# Mutations at the interface between a minibinder and TraY

A methionine on a helix of the relaxosome protein TraY marked the site studied here, a hydrophobic patch bordered by charged side chains and a long loop. A 64-residue minibinder against it was mutated in steps, each made on the best design so far, termed the parent. All structures and effects on binding were computed predictions, and none was measured.

Target sequence: MKRFGTRSATGKMVKLKLPVDVESLLIEASERSGRSRSFEAVIRLKDHLHRYPKFNRTSNVYGKSLVKYLTMRLDDETNKLLIAAKNRSGWCKTDEAADRVMDHLIKFPDFYNSEIYREATEQR

Starting binder: SNPLEEFSLAQLEAGLREAIRNHRAYMAGARESGEFTPEQMEALRRFFERSIRRIRARIREANQ

The two are predicted to dock like this:
């Protein structure tokens, strides 16, 4: 039996490259939700992949000069969905993820887990 | 804490040009897509404007 502190890594590590202004949105959202920044990004990416499987922006226009990095750990299903999405769009995996996270933050400033919508209104 | 403090003046100036360009391109794409409500379009506009304002303020501070 493996203990949580010494267990092998589960899921796939993905480095998310975010414009600093998008990272600020993520940080603010994570502070309101009480989730970690990494977990906030993961659940938003997962929701976005399910909600918009054929998400296709014509331009990758978020900035490159003022960027911050954040590591996400994706479960196998989310990683497979992300790979399918990036293959469809033709972008690299990290750009696909960053674009989807940015879009999600704009459309859903405060996000509650889609499976547990029931908790959203209690956090006042 | 100011997340822009770690960037050089050259990076801030390049980032400002990128931000202005990105605002215009993203807004145009968002408008064409029809995927944003009017409220979401306004939120997007405010986001980009705030971002540009913060970068400009940091550049002014760095030039003092």
């Amino acid at each position: 039996m493996k203990r949580f502190g010494t267990r092998s890594a589960t899921g796939k590590m993905v480095k998310l490259k975010l414009p600093v202004d998008v990272e600020s949105l993520l940080i603010e959202a994570s502070e309101r939700s009480g989730r970690s920044r990494s977990f906030e990004a993961v659940i938003r990416l997962k929701d976005h992949l399910h909600r918009y499987p054929k998400f296709n922006r014509t331009s990758n226009v978020y900035g490159k000069s003022l960027v911050k990095y954040l590591t996400m750990r994706l479960d196998d299903e989310t990683n497979k969905l992300l790979i399918a999405a990036k293959n469809r769009s033709g972008w690299c995996k990290t750009d696909e993820a960053a674009d989807r996270v940015m879009d999600h933050l704009i459309k859903f400033p405060d996000f509650y887990n889609s499976e547990i919508y029931r908790e959203a209104t209690e956090q006042r | 804490s100011n997340p822009l403090e770690e960037f050089s003046l050259a990076q801030l100036e390049a980032g400002l040009r990128e931000a202005i360009r990105n605002h215009r391109a993203y807004m145009a794409g968002a408008r064409e897509s029809g995927e944003f409500t009017p409220e979401q379009m306004e939120a997007l506009r405010r986001f980009f404007e705030r971002s540009i304002r913060r970068i400009r303020a940091r550049i002014r501070e760095a030039n003092q």

In the starting model, the binder's second helix laid Leu44, Phe47 and Phe48 against the patch around target Met102 and Ile106, while Glu18 of its first helix hydrogen-bonded to the target loop. The binder's N-terminal loop lay along target Val20, Leu66 and Lys68.

## E6L

The E6L mutation was modeled, and it appeared to impair binding severely. In the binder's N-terminal loop, Glu6 had rested against target Lys68 and formed a salt bridge with it. Leucine met target Pro19 instead and the binder sat differently, suggesting that the charge pair had helped to position it.

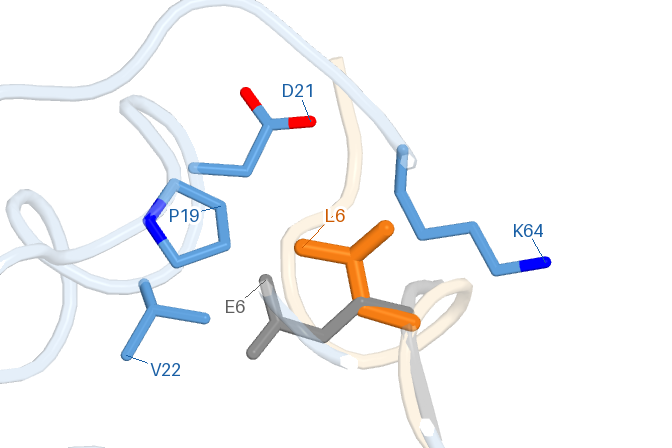
E6L near target Pro19, Asp21, Val22 and Lys64, with the old binder laid onto the new pose, the old side chain gray, the new one orange and target residues blue. Each close-up shows one of several predicted models, with close polar atoms joined by dashes; the discussion ignores those that don't recur across predictions.

## F7N

The predicted effect of F7N was a large reduction in target engagement. Binder Phe7 had lain against target Leu66 and Lys68, and with asparagine there the binder could not be placed reliably. A small amide was probably a poor substitute for a ring on this nonpolar surface.

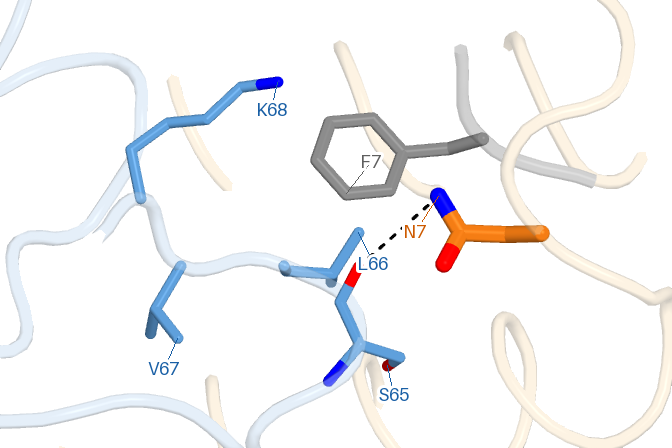
F7N beside target Ser65, Leu66, Val67 and Lys68.

## E6W, F7R and E35R

The E6W/F7R/E35R mutant was expected to bind far less avidly than the parent. It lacked the Phe7 ring and both loop glutamates that had paired with basic target residues, Glu6 with Lys68 and Glu35 with Arg57 and Lys107. Charge repulsion was plausible, but no dependable complex emerged and the mutations' effects could not be separated.

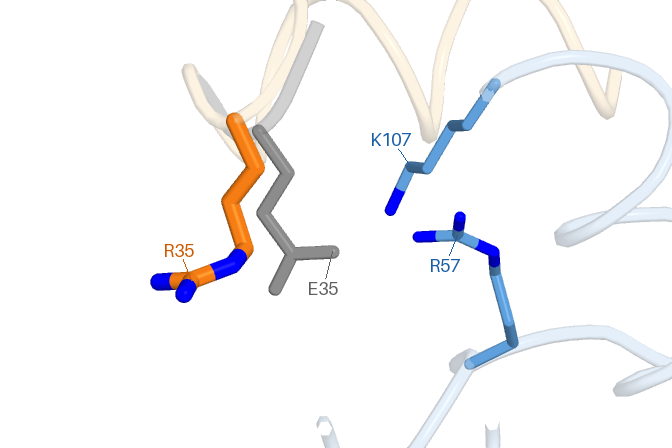
E35R near target Arg57 and Lys107, with the variant laid onto the parent's pose.

## F47K

Carrying F47K, the binder formed a weaker predicted interaction than the parent. Its Phe47 had spanned target Asp21, Val22, Leu25, Met102 and Ile106, whereas lysine reached only Leu25. Binder Gln40 also lost its hold on target Lys107. A flexible, charged side chain likely filled this largely hydrophobic patch poorly.

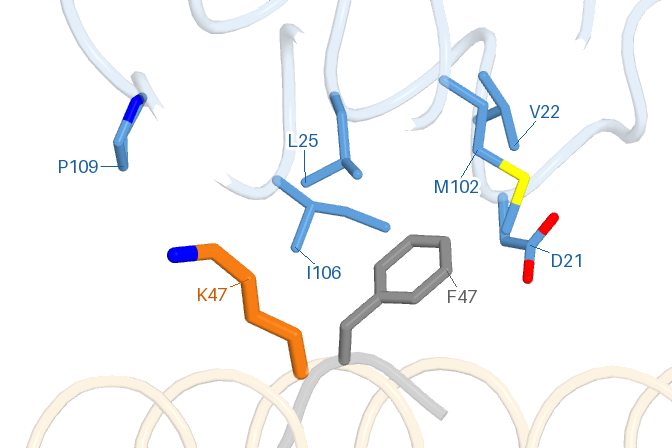
F47K among target Asp21, Val22, Leu25, Met102 and Ile106.

## P3W

Following P3W, predicted affinity was roughly maintained. Pro3, in the binder's N-terminal loop, had touched target Val20, and tryptophan extended to Asp21 and Ser24 as well. Binder Asn22 and Gln40 lost hydrogen bonds to the target backbone, which may have offset the added packing. The starting design remained the parent.

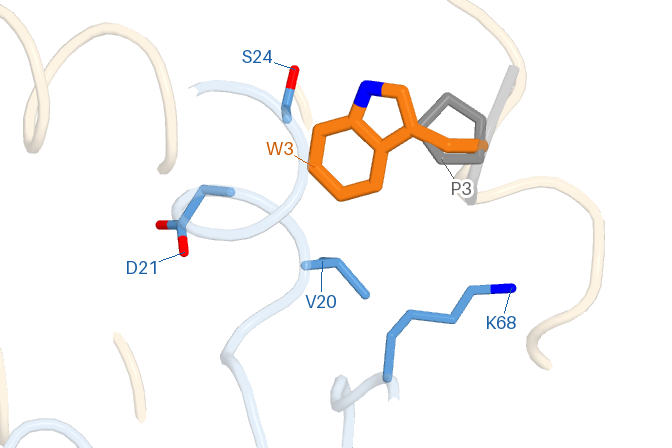
P3W near target Val20, Asp21, Ser24 and Lys68.

## A43R

When A43R was modeled, it appeared to enhance binding. Ala43 on the binder's second helix had made no lasting contact, but arginine hydrogen-bonded to the backbone of target Ile106 and leaned on Pro109. Its length and hydrogen-bond donors presumably suited a carbonyl beyond alanine's reach. Binder Arg54 also gained a hydrogen bond to target Ser24, and this variant became the parent.

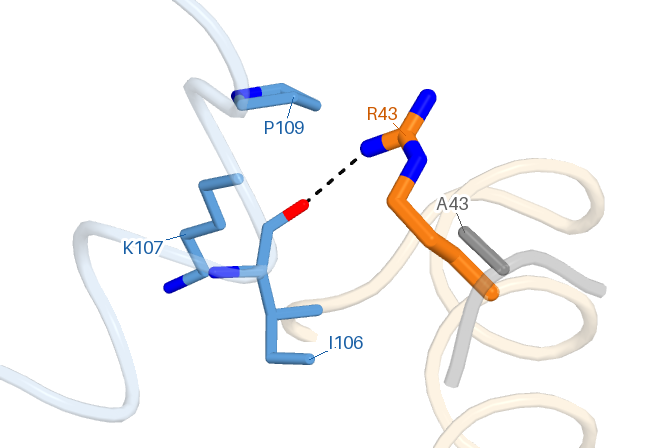
A43R beside target Ile106, Lys107 and Pro109.

## R21A, A25V and F36W

Together, R21A, A25V and F36W improved computed target engagement. On the binder's first helix, position 21 had no steady contact before or after, while Val25 settled against target Ser59, which alanine had only grazed. In the loop between the binder's helices, Trp36 kept phenylalanine's contacts with target Ile106 and Lys107 but not Arg57.

Binder Arg43 gained a hydrogen bond to the backbone of target Lys107, while binder Asn22 and Tyr26 left target Val61. The larger nonpolar side chains may have fitted more closely, although no single mutation could be credited. All three were carried forward.

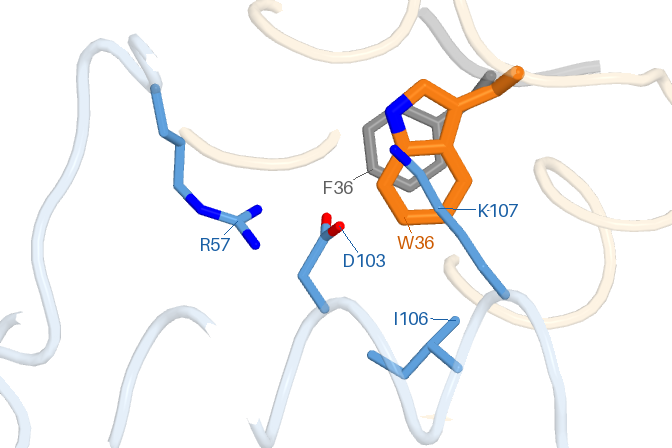
F36W near target Arg57, Asp103, Ile106 and Lys107.

## A62L

The A62L mutant was expected to bind much as the parent did. Near the end of the binder's second helix, neither alanine nor leucine engaged the target, so the extra hydrophobic surface apparently had no partner. The mutation was not kept.

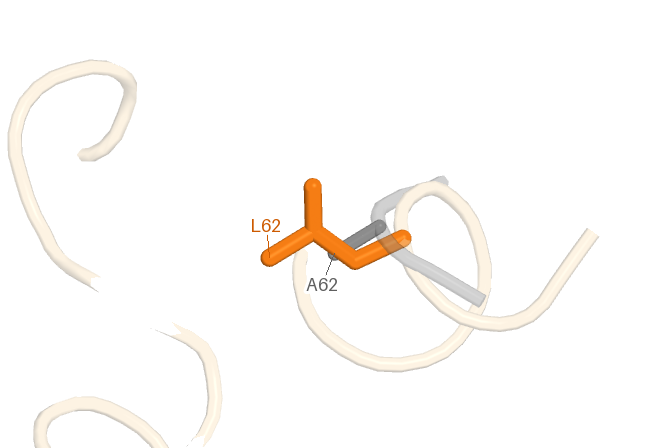
A62L, with no target residue close enough to be drawn.

## F7M

With F7M, the binder's modeled interaction was much weaker than the parent's. Methionine preserved the contact with target Leu66 but not that with Lys68. Hydrophobicity alone thus seemed insufficient at this position, where the broad, rigid ring may have mattered.

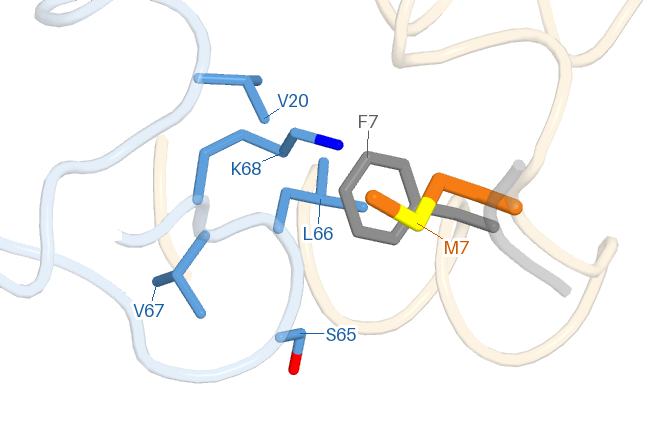
F7M near target Val20, Leu66 and Lys68.

## P3D, F7P and Q11E

After P3D, F7P and Q11E, predicted affinity decreased sharply. Binder Asp3 lost proline's contact with target Val20, Pro7 retained only target Leu66, and Glu11 on the first helix skimmed target Ser65 and Leu66 as glutamine had. Binder Leu4 and Leu12 also disengaged, and Glu6 lost its salt bridge. The N-terminal segment seemed to have loosened as a whole, with no one mutation isolated as the cause.

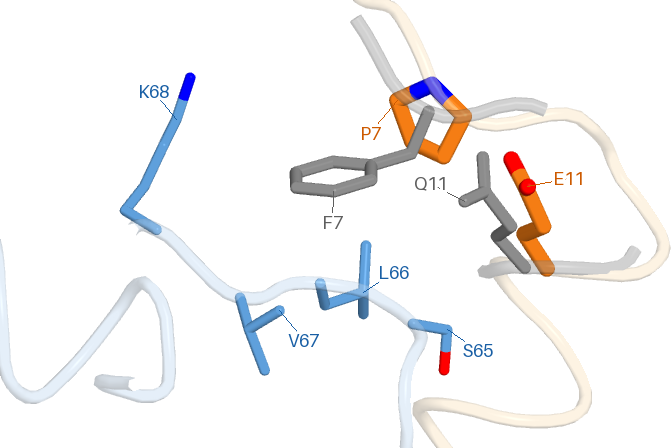
F7P and Q11E beside target Ser65, Leu66, Val67 and Lys68.

## L12F, E18N and R50K

Modeled in combination, L12F, E18N and R50K appeared to impair binding greatly. Binder Phe12 met target Leu66 as leucine had. The shorter Asn18 lost glutamate's hydrogen bonds to the backbone of target Lys64 and Ser65 and to the Ser65 side chain, and Lys50 on the second helix lacked arginine's salt bridge to target Glu28. Either polar loss could have contributed.

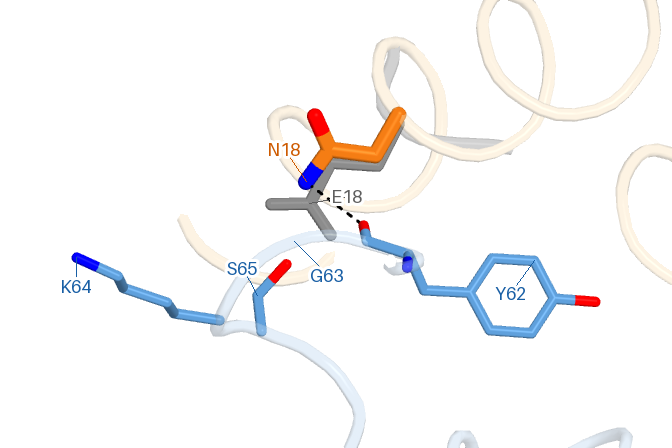
E18N beside target Tyr62, Gly63, Lys64 and Ser65.

## F47W

The computed effect of F47W was a steep drop in target engagement. Tryptophan touched the same target residues as phenylalanine, and binder Glu35 even gained a salt bridge to target Arg57, so the contacts did not explain the result. The larger ring may have fitted awkwardly.

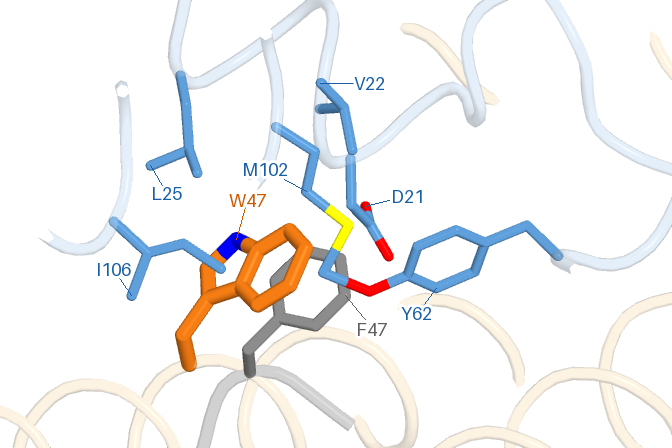
F47W among target Val22, Leu25, Tyr62, Met102 and Ile106.

## N22G

The N22G mutant was predicted to bind more avidly than the parent. Asn22 on the binder's first helix had pressed against target Tyr62, whereas glycine only brushed Val61 and Tyr62. Binder Ala21 now reached target Val61, and binder Tyr26 exchanged target Arg57 for Thr58. Although glycine usually destabilizes helices, removing the side chain may have let the target loop settle closer. This variant became the parent.

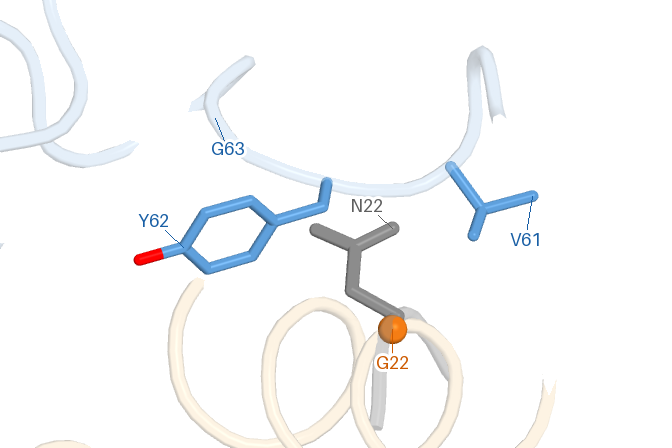
N22G beside target Val61, Tyr62 and Gly63.

## F47M

Carrying F47M, the binder formed a far weaker predicted interaction than the parent. Methionine kept target Leu25 and Met102 but gave up Asp21, Val22, Tyr62 and Ile106, and contacts along the binder's first helix shifted. A slender chain apparently could not cover the surface that the ring had.

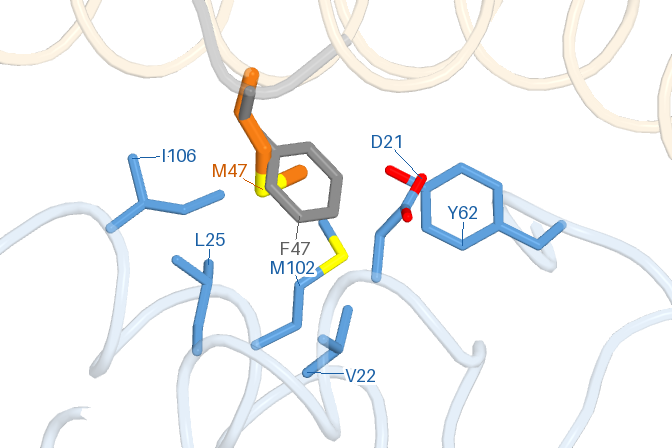
F47M among target Val22, Leu25, Tyr62, Met102 and Ile106.

## Q11L, V25Y and F48W

Following Q11L, V25Y and F48W, computed affinity stayed near the parent's. Binder Leu11 made firmer contact with target Ser65 than glutamine had. Tyr25 kept valine's target partners, Ser59 and Val61, and Trp48 kept phenylalanine's, Tyr62 and Met102, while binder Tyr26 lost target Tyr62. The added bulk seemed tolerated as a set but was not carried forward.

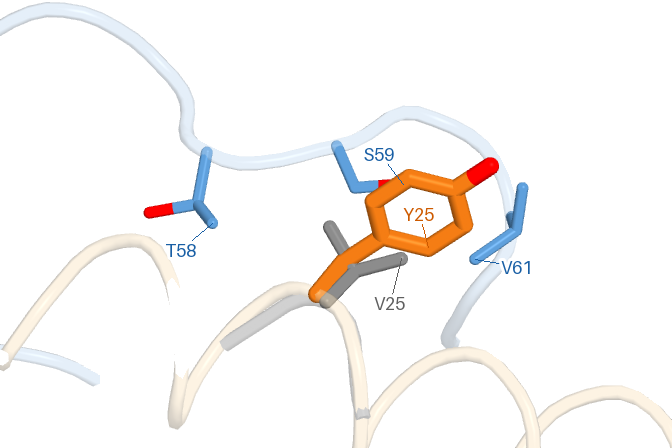
V25Y near target Thr58, Ser59 and Val61.

## I55A

In the model, I55A appeared to leave binding essentially unaffected. Shortening this second-helix residue removed its contact with target Leu66. Binder Pro3 and Leu4 also left target Val20, and binder Phe7 left target Lys68. A new salt bridge from binder Arg58 to target Asp21 may have compensated. The parent was retained.

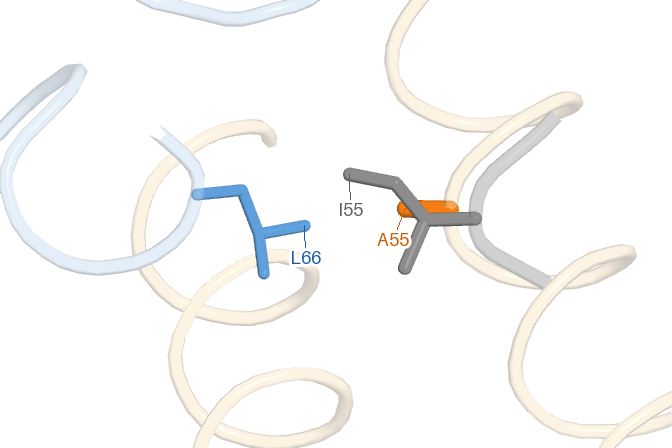
I55A beside target Leu66.

## The final design and the preferences of the site

The best design carried R21A, N22G, A25V, F36W and A43R, and was predicted to bind far better than the start, with a confidently modeled interface.

Final binder: SNPLEEFSLAQLEAGLREAIAGHRVYMAGARESGEWTPEQMERLRRFFERSIRRIRARIREANQ

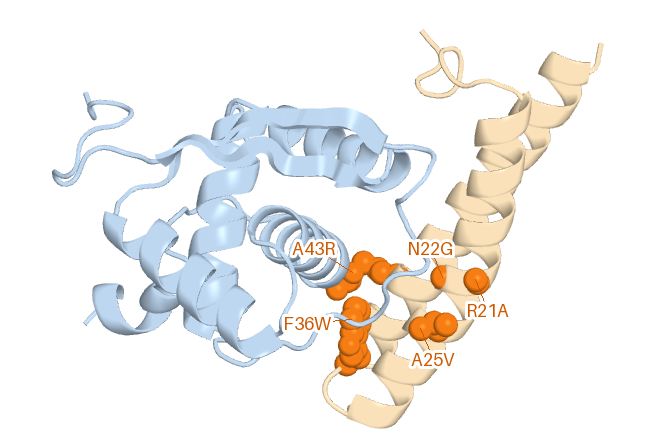
The whole final complex, with the target pale blue, the binder pale orange and side chains that differ from the start as orange spheres.

The predictions favored phenylalanine at two binder positions: 47, on the patch around target Leu25, Met102 and Ile106, and 7, against target Leu66. Around these they favored Glu6 paired with target Lys68, and Arg43 reaching the backbone of target Ile106 and Lys107. Binder Glu18, bonded to the target loop, and Arg50, paired with target Glu28, also seemed worth preserving, although they were changed only jointly. Glycine was preferred to asparagine at binder position 22, while Ala21, Val25 and Trp36 were supported only as a group.

Extra bulk at binder positions 3 and 62 brought no predicted gain, and Ile55 was dispensable. The single changes the predictions disfavored were leucine in place of Glu6 and every tested replacement of Phe7 or Phe47, including methionine at either position and tryptophan at 47.